Client: The target is a PIN domain-containing protein from the TACK group, and the binder is a nanobody.

Target: MSLILIDTNVFLELLLGRKRAEECERLLDLVSKGEIEAVVTHFSVHALEAILKDSEALILLLRNIQYSSGLYVYSTDLTEEEAIAIVSQKMGRDFDDSLQYYVAKKLGAECIVSFDKHFDGLDIPRVEPKHILERTRKR

Starting design: QLQLVESGGGLVQAGGSLRLSCTASGSFYKMGWFRQGPGKEREFVAYIRVFSGNTYYADSVKGRFTISRDNAKNTLYLQMNSLKSEDTAVYYCAASGFFEADMIVWGKGTRVTVSS

In silico complex, binder last:
């Protein structure tokens, strides 16, 4: 079993009912059941909290994250974030992307699942939810 | 803990209208209607994504049925217009959470009979 990191925009695509909501939902369903092991950063969770204005939606989201068998939340500490900021500055990459990459590397994630092409070109591949679904789907 | 209770079924003449209601006792992300006609398998009718408001319909009901939700009452509606004998079925309310592709909570159903 290989670990994946799920970026913020995968959750947002589902929550906002955007075009790719169905593939995000199917991926997260497999994660929730423990069929796929995934990490989400607490940074991403806070971003979702800041975007969601509906208390009912937020409570439901947080419960689903907590009770998903295959979903782990990783929180960076200030020492890690200082190191991430230094690397972000040196590499010319934004802090948020650098944080996600840092966590993916630290935890040995095989890929970053994201619609954000800024993750292309790193030594960890970026894939979209449909690509994970295709490789796990057998009849 | 989710519970779904349907109401509003009954006997109606072809061409008529009927509104089904489904009251929920809990919170969910997706709610919908399914139906099972005599001797047939349960089939999808319509669903709504609660937070975004996006709606989806089976081809057989597009333009005739409207799904909606009253957030304050936690109640799902199905407005059925231009009813046909083929719409005769037990109608089931169903719901799921954010990370569930399939419906996980089902009501007991309400019967709709369309007479000619």
């Amino acid at each position: 079993m290989s670990l994946i990191l799920i970026d913020t925009n995968v959750f947002l695509e589902l929550l906002l009912g955007r075009k790719r909501a169905e593939e995000c939902e199917r991926l997260l369903d497999l994660v929730s059941k423990g069929e796929i092991e995934a990490v989400v950063t607490h940074f991403s969770v806070h971003a979702l909290e800041a975007i969601l204005k509906d208390s009912e939606a937020l409570i439901l989201l947080l419960r689903n994250i907590q009770y998903s068998s295959g979903l782990y939340v990783y929180s960076t500490d200030l020492t890690e974030e200082e190191a991430i900021a230094i690397v972000s500055q040196k590499m010319g990459r934004d802090f948020d992307d650098s944080l996600q990459y840092y966590v993916a590397k630290k935890l040995g994630a095989e890929c970053i699942v994201s619609f954000d092409k800024h993750f292309d070109g790193l030594d960890i591949p970026r894939v979209e939810p449909k690509h994970i679904l295709e490789r796990t789907r057998k009849r | 803990q989710l519970q779904l209770v349907e109401s509003g079924g009954g006997l109606v003449q072809a061409g008529g209208s009927l509104r089904l209601s489904c009251t929920a006792s809990g919170s969910f992300y997706k709610m919908g209607w399914f139906r099972q006609g005599p001797g047939k398998e349960r089939e999808f009718v319509a669903y709504i994504r609660v937070f975004s408001g996006n709606t989806y319909y089976a081809d057989s009901v597009k333009g005739r049925f409207t799904i909606s939700r009253d957030n304050a009452k936690n109640t799902l509606y199905l407005q059925m217009n231009s009813l046909k004998s083929e719409d005769t079925a037990v109608y089931y309310c169903a719901a799921s959470g954010f990370f569930e592709a399939d419906m996980i909570v089902w009501g007991k159903g309400t019967r709709v009979t369309v007479s000619s």

How does it sit?

Consultant: It lies against a mostly helical surface. Numbering each chain sequentially, without an antibody scheme, binder Phe99 nestles among target Phe11, Leu28, Ser32, Leu61, Asn64 and Ile65. Binder Phe51 and Phe98 cover the patch around target Leu15 and Ala57, while binder Lys30 and Arg49 form salt bridges with target Glu25. All structures and binding outcomes here are computed estimates, not measurements.

Client: What does p.Ser52Thr + p.Phe99Lys do to the binder? Ser52 grazes target Leu15, Leu16 and Gly17, and Phe99 occupies that largely hydrophobic pocket.

Consultant: Predicted binding is greatly reduced, and no reliable pose emerges. Burying a charge among nonpolar residues is the likely problem, though the mutations aren't separated.

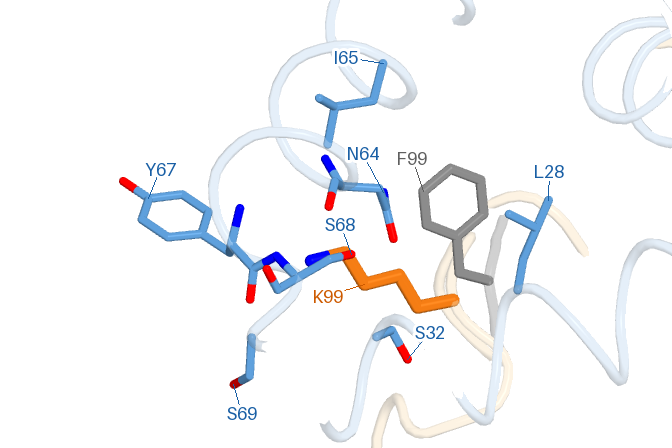
Mutation p.Phe99Lys laid onto the earlier pose, with the old side chain gray, the new one orange and target residues, including Leu28, Asn64 and Ile65, blue. Here and below, any dashes link polar atoms that lie close in one sampled model; the text goes by what most predictions agree on, which may be fewer bonds.

Client: And p.Tyr29Asp + p.Ile104Val? Tyr29 rests against target Leu14 and hydrogen-bonds to its backbone; Ile104 has no lasting contact.

Consultant: Predicted binding is improved, making this the working design. Binder Asp29 only brushes target Leu60, and Val104 stays clear, but binder Asn54 gains a hydrogen bond to the target's Gly17 backbone. Removing the bulky ring may let the loops settle differently.

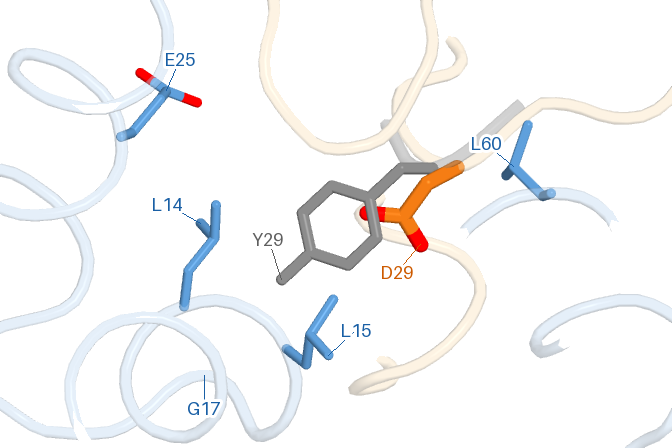
Mutation p.Tyr29Asp with target Leu14, Gly17 and Leu60.

Client: What about p.Asp29Val + p.Gly97Phe + p.Ala101Asn + p.Asp102Glu? Ala101 sits against target Asp29 with a backbone hydrogen bond. The others lightly touch target Leu60, Asn64 or Lys33.

Consultant: Predicted binding is sharply reduced, leaving no trustworthy pose. Larger residues at 97 and 101 might crowd the interface, but no single mutation can be blamed.

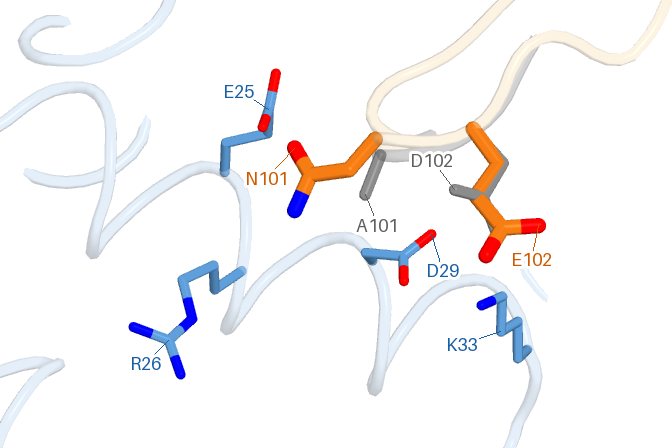
Mutations p.Ala101Asn + p.Asp102Glu laid onto the earlier pose, near target Asp29 and Lys33.

Client: How does p.Glu100Lys + p.Met103Phe fare? Glu100 skims target Glu25, Asp29 and Asn64, while Met103 has no regular partner.

Consultant: Predicted binding is essentially unchanged, so neither is kept. Lys100 hydrogen-bonds to target Ser32, and Phe103 finds no partner. That bond may be worth little more than the bonds to water it replaces.

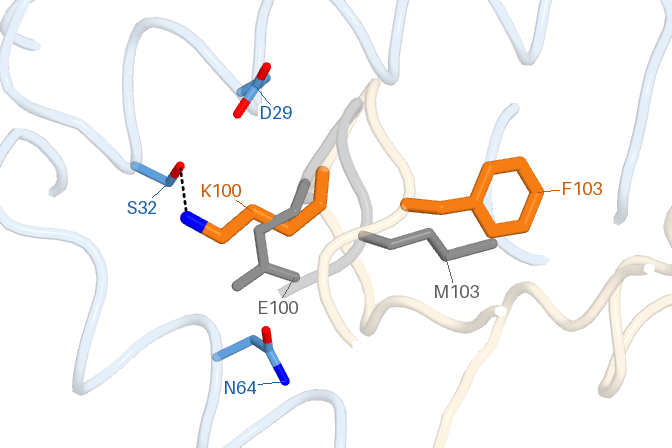
Mutations p.Glu100Lys + p.Met103Phe with target Asp29, Ser32 and Asn64.

Client: Take p.Lys30His + p.Asp102Gln. Lys30 pairs with target Glu25, and Asp102 just reaches target Lys33.

Consultant: Here predicted binding is greatly reduced, and the binder can't be placed with confidence. Histidine is shorter and mostly uncharged, so losing the salt bridge is a plausible cause.

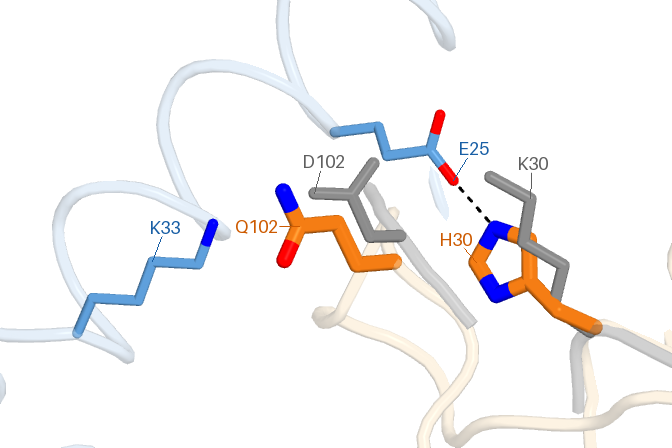
Mutations p.Lys30His + p.Asp102Gln with target Glu25 and Lys33.

Client: What of p.Ser27Asn + p.Phe51Leu + p.Asn54Gln + p.Phe99Ser? Ser27 and Asn54 hydrogen-bond to target Glu56 and Gly17, respectively. Phe51 contacts target Leu15, Leu52 and Ala57, and Phe99 fills its pocket.

Consultant: The result is much reduced predicted binding, without a dependable pose. Serine probably leaves the pocket largely empty, although the other mutations could contribute.

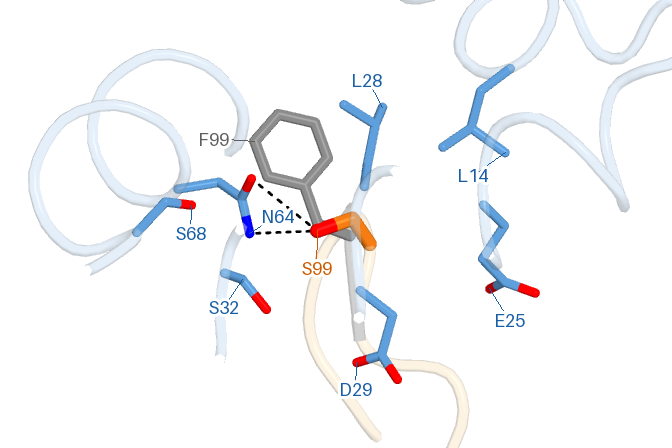
Mutation p.Phe99Ser with target Leu14, Leu28 and Asn64.

Client: And p.Phe51His + p.Ser52Phe? Both original residues border target Leu15, Phe51 closely and Ser52 loosely.

Consultant: Predicted binding is reduced. His51 keeps only target Ala57, while Phe52 takes up target Leu15, Leu16 and Leu52. Hydrogen bonds to target Gly17 and Asn64 disappear, and binder Asp29 nears the like-charged target Glu25. The new packing seems to cost a good fit elsewhere.

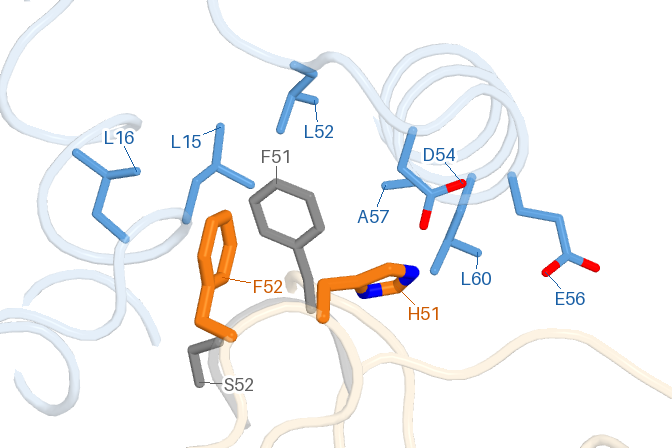
Mutations p.Phe51His + p.Ser52Phe with target Leu15, Leu16, Leu52 and Ala57.

Client: Consider p.Ser52Trp + p.Asn54Leu. Ser52 grazes the target's Leu15 to Gly17 stretch, where Asn54 bonds to the backbone.

Consultant: This design has reduced predicted binding. Trp52 lies against target Leu14, Gly17 and Ala21 and hydrogen-bonds to the Leu14 backbone, but Leu54 loses contact. The ring apparently fails to repay the lost Gly17 bond, or is itself too bulky.

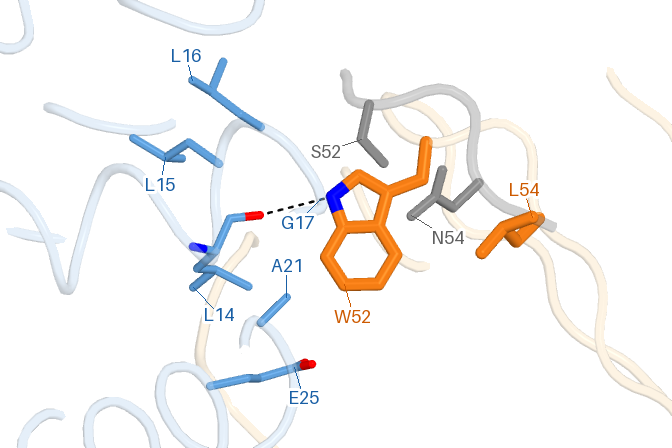
Mutations p.Ser52Trp + p.Asn54Leu with target Leu14, Gly17 and Ala21.

Client: What happens with p.Phe98Tyr + p.Glu100Lys + p.Asp102Glu + p.Val104Thr? Phe98 covers target Leu15, Ala57, Leu60 and Leu61, and its backbone bonds to target Asn64. The rest touch little or nothing.

Consultant: Predicted binding is improved, and all four enter the working design. Tyr98 contacts the same leucines and Asn64, Lys100 bonds to target Ser32, and Glu102 and Thr104 lack steady partners. Binder Ser27 and Lys30 settle against target Glu56 and Glu25, respectively, though binder Asp29 also approaches Glu25. Closer packing may explain the gain, but no mutation earns sole credit.

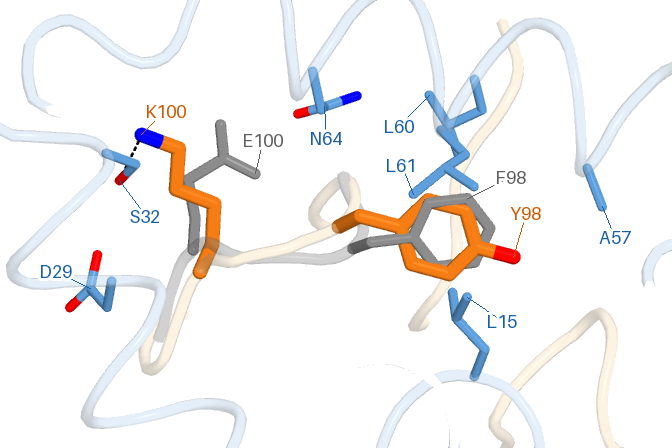
Mutations p.Phe98Tyr + p.Glu100Lys with target Leu15, Ser32, Leu60 and Asn64.

Client: How about p.Ser27Arg + p.Arg49Asn + p.Phe99Tyr + p.Ala101Val? In order, the old residues engage the target's Glu56, Glu25, hydrophobic pocket and Asp29.

Consultant: Predicted binding is severely reduced, with no convincing pose. Removing a salt bridge and pushing a hydroxyl into the pocket are both plausible costs.

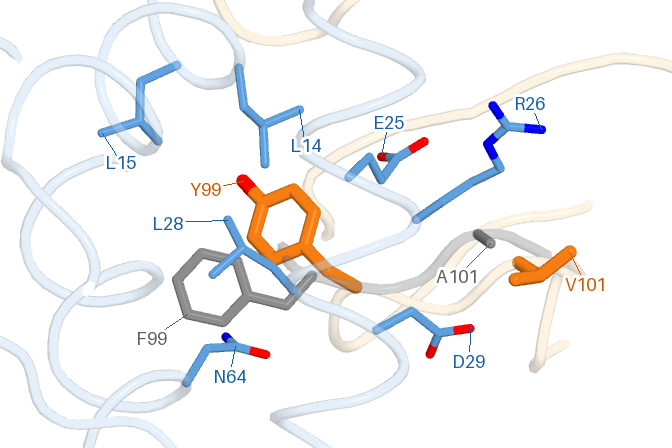
Mutations p.Phe99Tyr + p.Ala101Val laid onto the earlier pose, near target Leu28, Asp29 and Asn64.

Client: And p.Tyr98Leu + p.Phe99Ser? Tyr98 lies across the target's leucine patch, and Phe99 fills the pocket, now also reaching target Leu14.

Consultant: Together they leave predicted binding greatly reduced. Leu98 still covers target Leu15, Leu60 and Leu61, adding Leu14, but Ser99 retains only target Leu28. That points to the vacated pocket as the main loss.

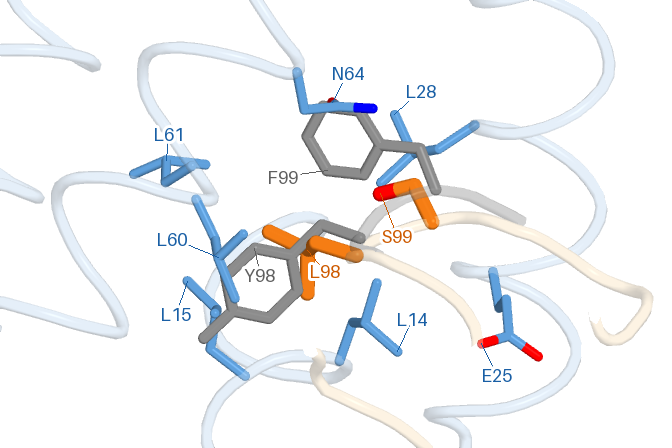
Mutations p.Tyr98Leu + p.Phe99Ser with target Leu15, Leu28, Leu60 and Leu61.

Client: What about p.Phe51Leu + p.Phe99Ile? Phe51 now rests on target Asp54, Glu56 and Ala57, with Phe99 in the pocket.

Consultant: Predicted binding is strongly reduced, and the pose is uncertain. Both replacements are hydrophobic, suggesting that ring size or shape matters at one or both positions.

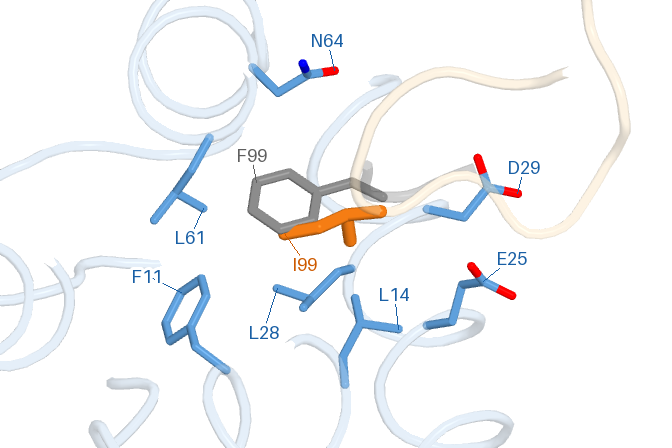
Mutation p.Phe99Ile laid onto the earlier pose, among target Phe11, Leu28 and Leu61.

Client: How does p.Arg49Ser + p.Tyr98Phe do? Arg49 bridges to target Glu25, and Tyr98 contacts the target's leucines and Asn64.

Consultant: Predicted binding is greatly reduced, with no reliable placement. Earlier working designs accommodate Phe98, so the missing arginine salt bridge is the likelier cause.

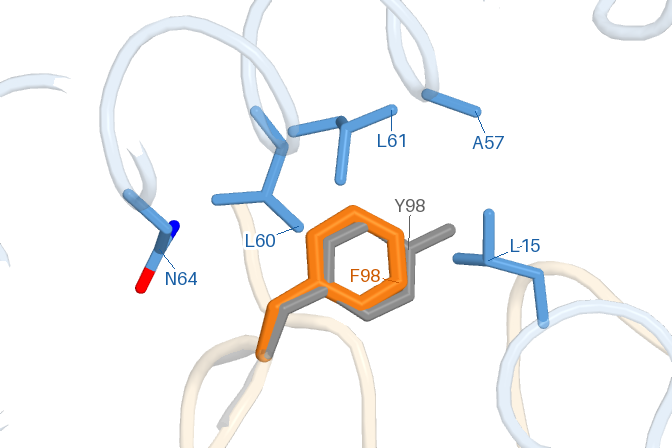
Mutation p.Tyr98Phe with target Leu15, Leu60, Leu61 and Asn64.

Client: And p.Ser52Asn + p.Phe99Ser? Ser52 has only glancing contacts around target Leu16, while Phe99 sits in the pocket.

Consultant: Predicted binding is again much reduced, and no clear pose forms. As in the other designs with Ser99, lost hydrophobic packing is the probable reason.

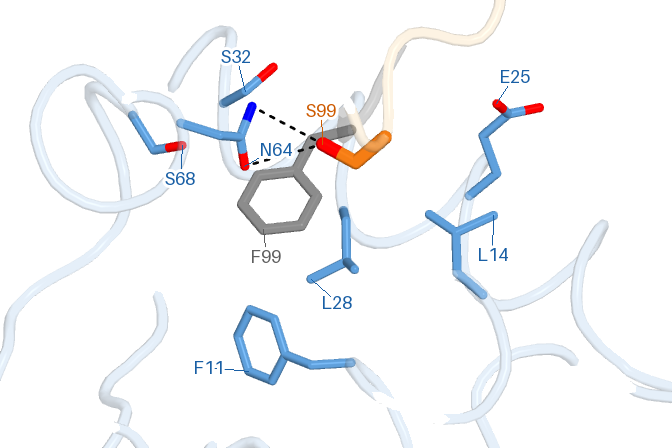
Mutation p.Phe99Ser with target Phe11, Leu14 and Leu28.

Client: Take p.Asp29Gln + p.Phe99Arg. Binder Asp29 lies near the like-charged target Glu25; Phe99 has its pocket contacts and a backbone bond to target Ser32.

Consultant: This gives sharply reduced predicted binding and no credible pose. Any relief of repulsion is probably outweighed by putting charged arginine into a nonpolar site.

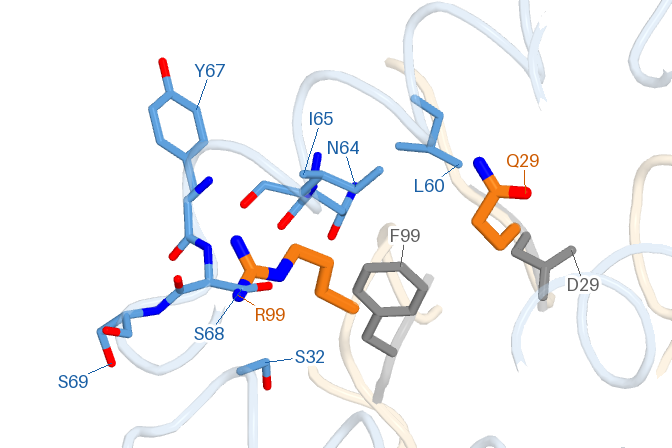
Mutations p.Asp29Gln + p.Phe99Arg laid onto the earlier pose, near target Ser32, Leu60 and Ile65.

Client: What does p.Ser52Ala + p.Lys100Glu do? Ser52 brushes target Leu15, Leu16 and Gly17, and Lys100 hydrogen-bonds to target Ser32.

Consultant: Predicted binding is improved, and both join the working design. Ala52 tucks against target Leu16, while Glu100 gives up the bond and only skims target Glu25 and Asp29. A small nonpolar group plausibly suits Leu16, though its effect isn't isolated.

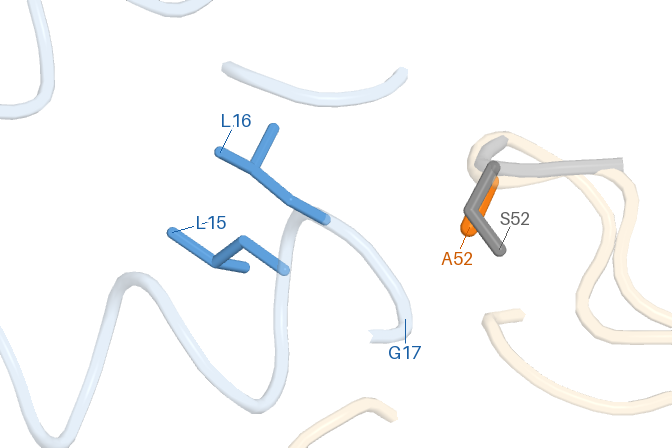
Mutation p.Ser52Ala with target Leu15, Leu16 and Gly17.

Client: Which design ranks highest overall?

Consultant: That one, which differs from the start by p.Tyr29Asp + p.Ser52Ala + p.Phe98Tyr + p.Asp102Glu + p.Ile104Thr. Its predicted binding is greatly improved over the starting design, and its interface is modelled confidently.

Final design: QLQLVESGGGLVQAGGSLRLSCTASGSFDKMGWFRQGPGKEREFVAYIRVFAGNTYYADSVKGRFTISRDNAKNTLYLQMNSLKSEDTAVYYCAASGYFEAEMTVWGKGTRVTVSS

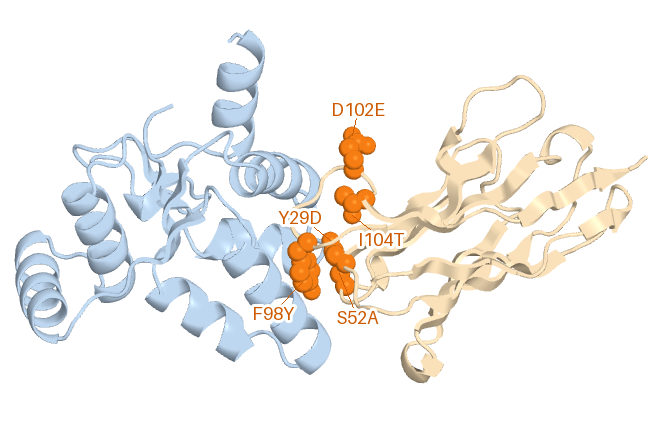
The whole final complex, with the target pale blue, the binder pale orange and side chains that differ from the start as orange spheres.

Client: So what does this target want from a binder?

Consultant: The predictions favor a hydrophobic core flanked by polar contacts. Binder Phe99 fills the pocket around target Phe11, Leu28 and Ile65, tyrosine or phenylalanine at 98 covers the neighbouring leucines, and Phe51 rests by target Ala57. Positive Lys30 and Arg49 pair with target Glu25, while Ser27 and Asn54 hydrogen-bond to target Glu56 and Gly17. A small residue such as alanine appears to suit binder position 52.

They argue against bulky rings at 52, removing either positive partner of target Glu25, or replacing binder Phe51 or Phe99, even with other hydrophobic residues. Because every design combines mutations, each of these preferences remains an inference.